Target, an NTP pyrophosphohydrolase from Actinomycetes: MDPADEVLDVVDRDDRVVGRAPRGEVYRRGLLHRCVFVLARDAEGRVFVHRRTASKLVFPSHYDMFVGGVLGAGEEYADAALREAGEELGVSGLPAPRPLFKFLYEGPGGGWWSYVHEVRCTLPVAPQASEVDWHTWLPQEELDRRVAGGDWAWVPDGLEAYRRLRAFREGGALPGGGPLPGDGARGGTQPAPGS

Starting minibinder, 81 residues: MTPEEFEQLFREMNAEFAATEARINRLAEEKGSTEDPEVLERRRELVRARNAFYDFFFDVVFADPEILDHNHPFVMDRLSR

A model of the two together, with the target as the first chain:
Amino acid sequence: MDPADEVLDVVDRDDRVVGRAPRGEVYRRGLLHRCVFVLARDAEGRVFVHRRTASKLVFPSHYDMFVGGVLGAGEEYADAALREAGEELGVSGLPAPRPLFKFLYEGPGGGWWSYVHEVRCTLPVAPQASEVDWHTWLPQEELDRRVAGGDWAWVPDGLEAYRRLRAFREGGALPGGGPLPGDGARGGTQPAPGS
Amino acid sequence: MTPEEFEQLFREMNAEFAATEARINRLAEEKGSTEDPEVLERRRELVRARNAFYDFFFDVVFADPEILDHNHPFVMDRLSR
Repeated sequence: MDPADEVLDVVDRDDRVVGRAPRGEVYRRGLLHRCVFVLARDAEGRVFVHRRTASKLVFPSHYDMFVGGVLGAGEEYADAALREAGEELGVSGLPAPRPLFKFLYEGPGGGWWSYVHEVRCTLPVAPQASEVDWHTWLPQEELDRRVAGGDWAWVPDGLEAYRRLRAFREGGALPGGGPLPGDGARGGTQPAPGS
Repeated sequence: MTPEEFEQLFREMNAEFAATEARINRLAEEKGSTEDPEVLERRRELVRARNAFYDFFFDVVFADPEILDHNHPFVMDRLSR
């Protein structure tokens, strides 16, 4: 199936569904839509980091600390987060990713609501070799060094989401999925609608 | 610039970035370290050049419907890795 024919929900600036359109039309018209970002952690709290193959059309050989993708029409954020994480990590049986916060990512071609999640993955990962040519479980401190060091080319939306995640968690998150700082108690965290 | 000329520019620039990265990797082998200061600075320069090019790429693609329509595969790839 041509990816441009995938039907997406179209949303407004308050993340309310206002219509549907094929993905190609979404990009041609700059319509807002929805995406999930899932940061996967292993039992030691290391982050899954992967690199796009040199054969990818856009951002070849760029690193990303998230798995994720666009939501299909009628899909809920939680379901998309689980689906995308399973598909991109190459695993079945993940626990439900935990929603952290969402933000509106805006760029030259429009924007999308980006819902950032975290998932614990203790299963052996098998990303598709046609999409990913390198991956590792990277300690948090090393990931922060590579982000700050500027010597790794990061996928821009993943980098934006990660910087927002670090600001959100400054000093608060524990490896292993402890409660987040501001979980329902501060204005810096927005749970998914209906959760 | 025509949609075809834009597509060709995009492919040529990605090939140049790949060639530059290969030269940096060879420098790292010669130095015996990927953490050599010269290697790291060359990588930072490449990252900055790639970022500037993709900013330009997306500005052009989304400003011109004919280029966007011709270059759909590039647009469809941006979110899925």

The target's site includes a largely hydrophobic loop (Leu57 to Pro60), a helix bearing Arg23, Tyr27 and Arg28, a stretch around Asp151, and charged residues such as Arg52 and Asp64. All structures and binding outcomes here are computed, not measured.

## Candidate 1

Problem: True or false: N14F, R50P and R81Q would boost the starting binder's predicted affinity.

Solution: False; predicted affinity falls sharply. Binder Arg81 forms salt bridges with target Asp64 and Glu88, whereas neutral glutamine finds no lasting partner. Phe14 keeps the contact with target Pro60, but Pro50 nearly loses target His62, and the binder shifts. Both the lost charge and a proline within helix 2 may contribute.

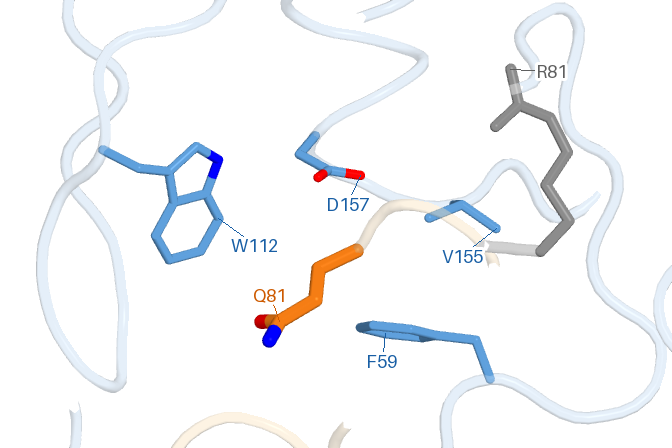
R81Q, old side chain gray and new orange, with target Phe59, Trp112, Val155 and Asp157 in blue. In every panel, a dashed line is a polar contact in that particular model; the description keeps to bonds found in a majority of the models.

## Candidate 2

Problem: Tag the E21S, F58V, R81V candidate: better, worse or tie?

Solution: Far worse, by prediction. Binder Val81 lies against target Cys35 and Phe37 but cannot replace arginine's salt bridges. Shrinking binder Phe58 also gives up packing against target Val58 and Phe59, so the blame may be shared.

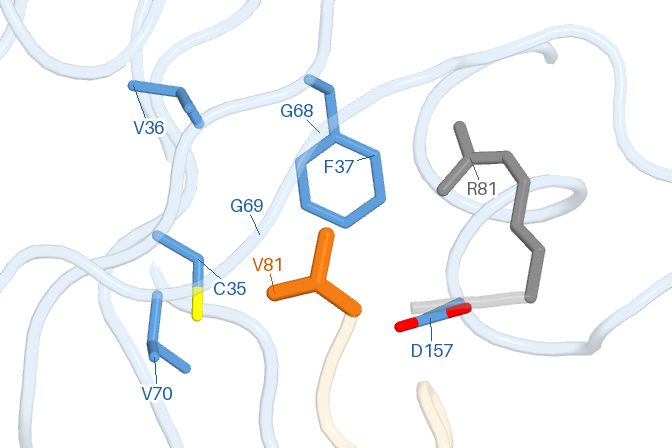
R81V with target Cys35, Phe37, Gly68 and Gly69.

## Candidate 3

Problem: Are R50M, F74D and S80G worth making?

Solution: Probably, yes; a binding gain is predicted, and this becomes the baseline. Binder Met50 and Asp74 retain their predecessors' target partners, His62 and Leu57, while binder Tyr54 adds packing against target Pro60 and His62. Gly80 only grazes the target but may let the binder's tail settle more easily. No single edit can be credited.

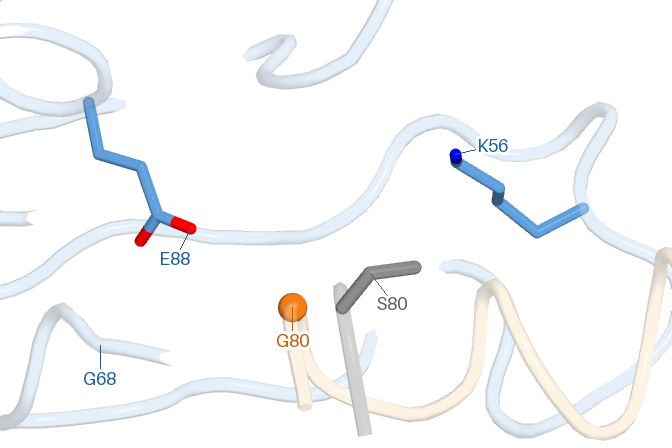
S80G with target Lys56, Gly68 and Glu88.

## Candidate 4

Problem: Are D69E, H72L and L79E a gain or a loss for binding?

Solution: A predicted gain, and all three carry forward. Binder Leu79 hardly meets the target, whereas Glu79 forms a salt bridge with target Arg23 and hydrogen bonds with Tyr27 and His33, polar partners that plausibly suit a carboxylate. Binder position 72 trades target Asp2 and Ala4 for Tyr27, which may also help. Binder Glu69 preserves the bridge to target Arg28.

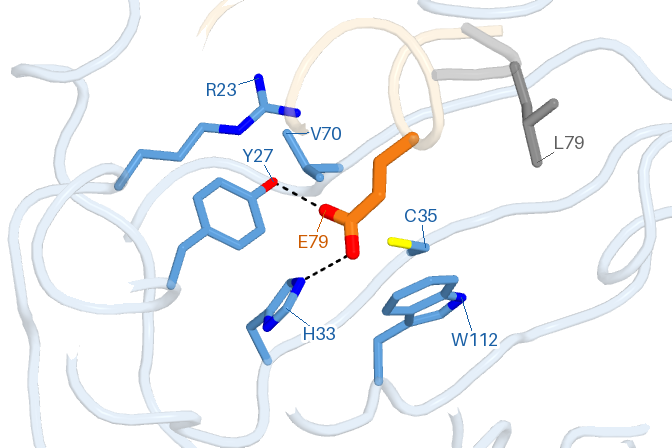
L79E with target Arg23, Tyr27, His33 and Trp112.

## Candidate 5

Problem: True or false: M50K, E69D and E79V would raise predicted affinity.

Solution: False; predicted affinity stays about level, and the baseline stands. Binder positions 50 and 69 keep their partners. Val79 loses glutamate's salt bridge, but its backbone hydrogen-bonds to target Arg23 and Tyr27, while binder Arg78 gains a bridge to target Asp157. These contacts may compensate.

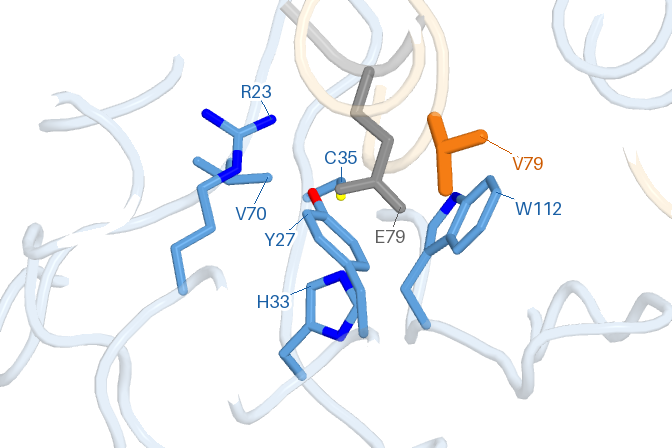
E79V with target Arg23, Tyr27, His33 and Trp112.

## Candidate 6

Problem: Better, worse or tie: which fits N14D, Y54E and D55W?

Solution: Worse, as modelled. Binder Tyr54 spans target Val58, Phe59, Pro60 and His62; glutamate reaches only Phe59 and probably suits this largely nonpolar surface poorly. Binder Asp14 loses asparagine's hydrogen bonds to the target backbone. New packing between binder Trp55 and target Pro108 apparently cannot make up the difference.

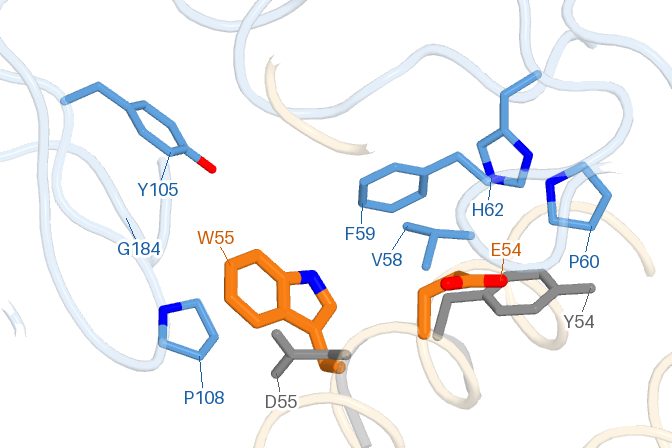
Y54E and D55W with target Val58, Phe59, Pro60, His62 and Pro108.

## Candidate 7

Problem: Consider L46V and A52L. Worth it?

Solution: Not for binding; little change is expected, so the baseline stays. Neither helix 2 position engages the target consistently before or after editing, which probably explains the tie.

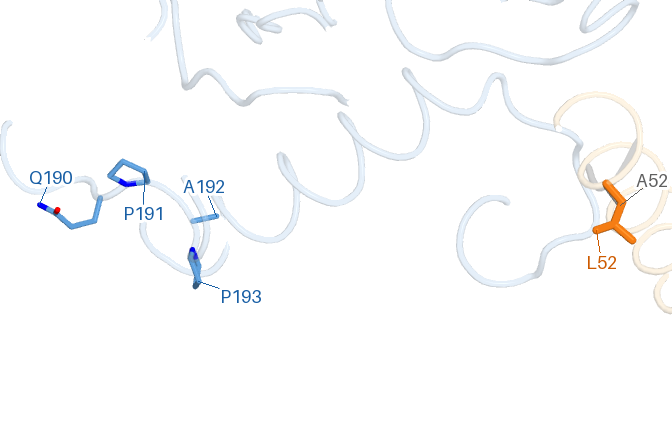
A52L with target Gln190, Pro191, Ala192 and Pro193.

## Candidate 8

Problem: Would D59A, M76P and E79V amount to a gain or a loss?

Solution: A large predicted loss. Binder Met76 rests against target Pro3, Ala4, Arg23 and Tyr27. With proline there, the binder shifts, position 76 meets target Val58 instead, and binder Asp77 loses its bridge to target Arg52. Since candidate 5 tolerates E79V and binder Asp59 makes little contact, proline is the likeliest cause.

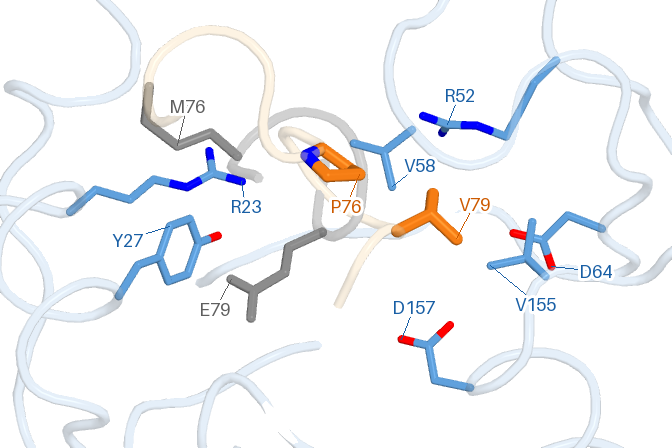
E79V and M76P with target Arg23, Tyr27, Arg52 and Val58.

## Candidate 9

Problem: True or false: M76P with E79L would strengthen modelled binding.

Solution: False; modelled binding weakens greatly. The binder shifts again, placing Pro76 against target Arg52 and Leu79 against target Phe59 and Val155, with both leaving target Tyr27. Proline lacks methionine's reach and a backbone hydrogen-bond donor, so it may both remove packing and distort helix 3.

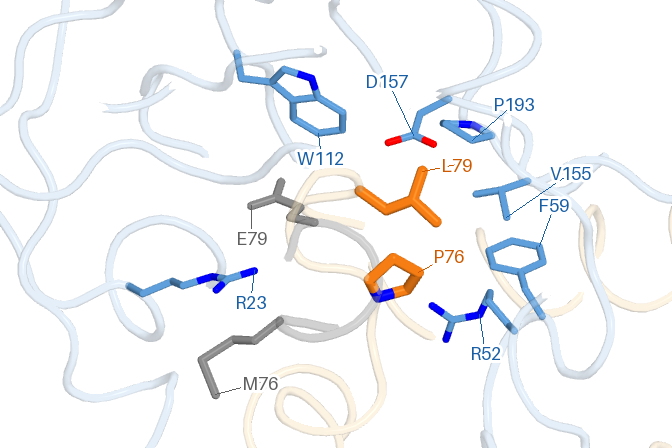
E79L and M76P with target Arg23, Arg52, Phe59 and Val155.

## Candidate 10

Problem: Tag E16Y with R48Y as better, worse or tie.

Solution: A predicted tie, and neither edit is kept. These binder positions have no stable target partner with either side chain, so the new rings seem to have nothing to grip.

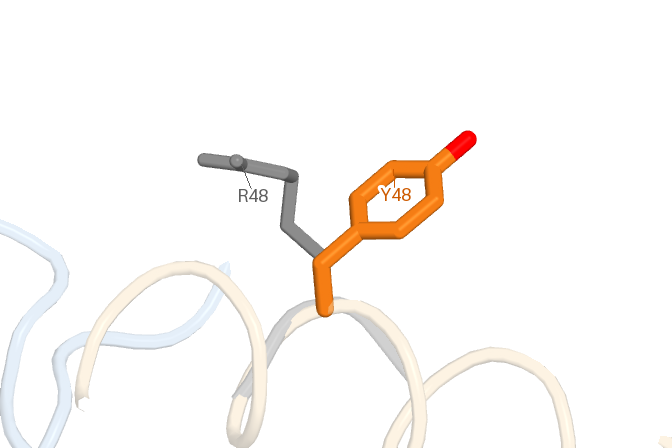
R48Y, with no target residue near enough to draw.

## Candidate 11

Problem: What about F53L and R78A: worthwhile?

Solution: Probably, yes; stronger binding is predicted, making this the baseline. Binder Ala78 keeps arginine's contact with target Phe59 but loses Trp112, while position 53 stays off the interface. Binder Phe62 gains target Tyr27, and binder Glu79 gains target Cys35 while losing its bridge to Arg23. These mixed changes do not clearly explain the improvement.

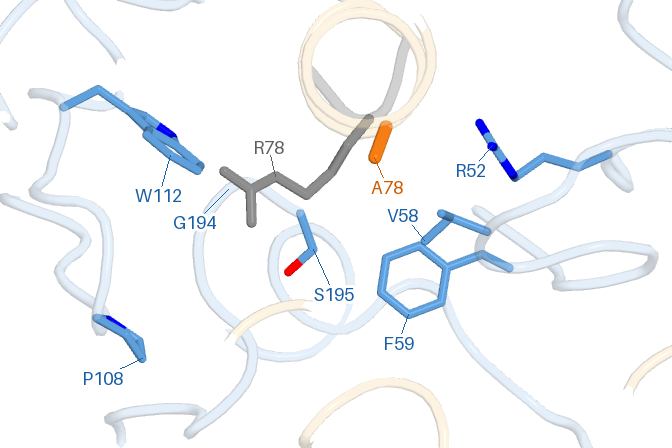
R78A with target Arg52, Phe59 and Trp112.

## Candidate 12

Problem: Does binding gain or lose from R43Y, D55W and A78E?

Solution: It is predicted to lose. Binder Glu78 still touches target Phe59 but brings a negative charge near target Asp157, suggesting repulsion. Binder Tyr43 retains the contact with target Asp151 and binder Trp55 merely brushes the target, though neither can be cleared of blame.

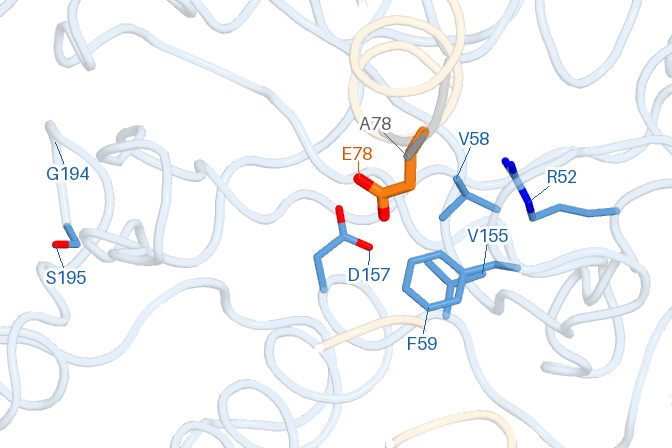
A78E with target Arg52, Phe59 and Asp157.

## Candidate 13

Problem: True or false: L68F, E69D and M76P would improve computed affinity.

Solution: False; computed affinity drops steeply. Binder Phe68 adds contact with target Tyr27, and Asp69 maintains the bridge to target Arg28. Pro76, however, keeps only Tyr27 among methionine's target partners and loses the backbone hydrogen bond to Arg23, again implicating the proline.

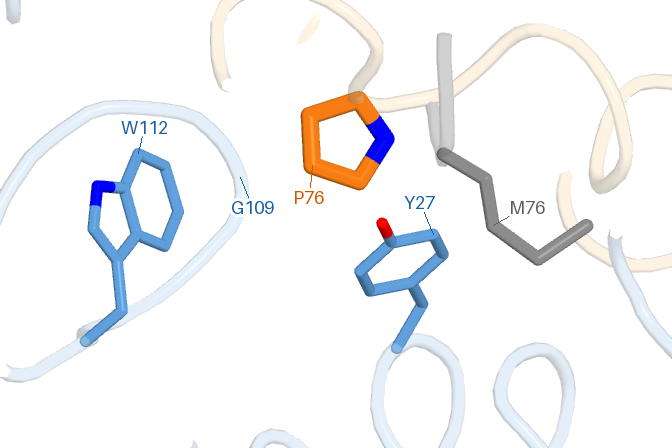
M76P with target Tyr27, Gly109 and Trp112.

## Candidate 14

Problem: Is V75L with E79D better, worse or a tie?

Solution: Worse, by prediction. Binder Leu75 contacts target Tyr27, as valine does. Asp79, shorter than glutamate, keeps target Tyr27 and Trp112 but loses His33, Cys35 and Val70 and sits near Asp157. Given that candidate 5 tolerates valine here, misplaced charge may matter more than lost reach.

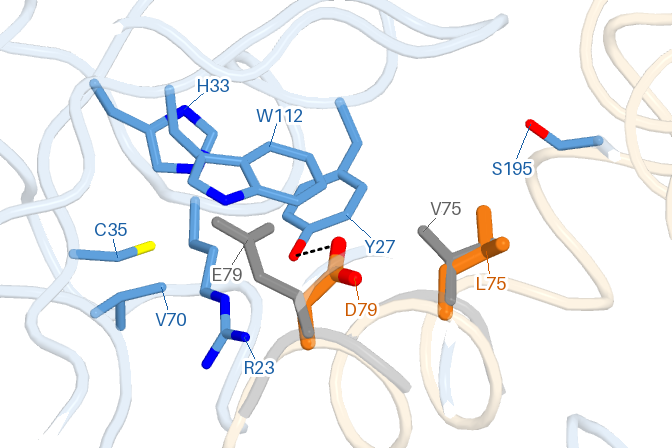
E79D and V75L with target Tyr27, His33, Cys35, Val70 and Trp112.

## Candidate 15

Problem: Would you call F57E, F62M and D77E a gain or a loss?

Solution: A loss in predicted binding. Binder Glu57 largely gives up phenylalanine's packing against target Val58, and Met62 loses target Tyr27 and Pro108. Binder Glu77 keeps the salt bridge to target Lys56 but not Arg52, suggesting that length matters alongside charge. Any of these could contribute.

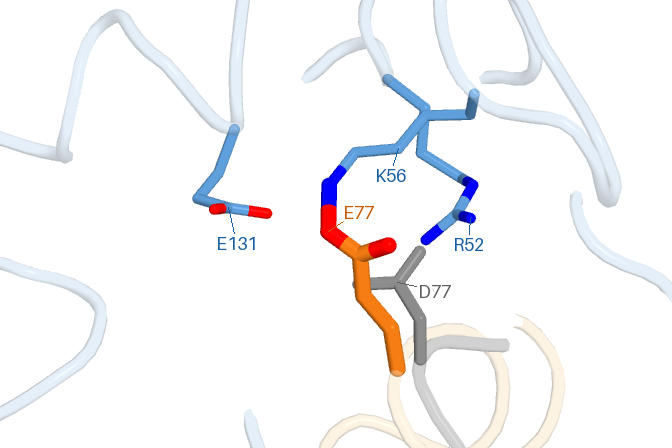
D77E with target Arg52, Lys56 and Glu131.

## The design and its target

Candidate 11 is the overall best, with a confidently modelled interface and far better predicted binding than the start. It carries R50M, F53L, D69E, H72L, F74D, R78A, L79E and S80G.

Its sequence: MTPEEFEQLFREMNAEFAATEARINRLAEEKGSTEDPEVLERRRELVRAMNALYDFFFDVVFADPEILEHNLPDVMDAEGR

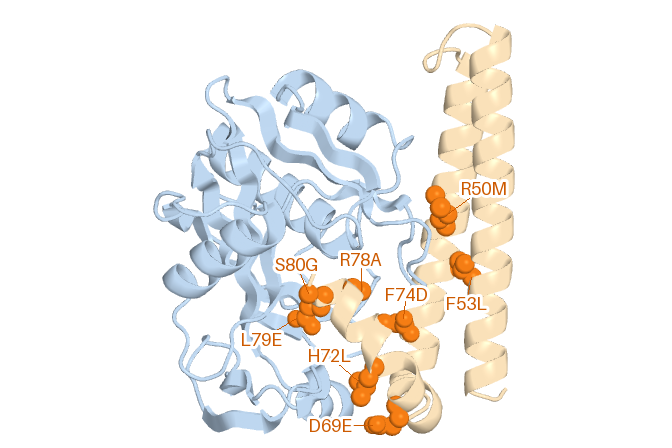
The final complex, target pale blue and binder pale orange, with side chains that differ from the start as orange spheres.

Although grouped edits leave individual roles inferred, the predictions favor aromatic binder residues at 54, 57 and 58 against the target's Val58 loop, and at 62 beside target Pro108. Toward the binder's end, they favor Met76 against target Tyr27, Asp77 bridging target Arg52 and Lys56, and Arg81 paired with target Asp64. Small residues fit binder positions 78 and 80, and glutamate suits 79, though valine can be tolerated.

The predictions argue against proline at binder positions 50 and 76, uncharged replacements for Arg81, acids in place of interface aromatics, and negative charge near target Asp157. Edits confined to positions away from the interface make little computed difference.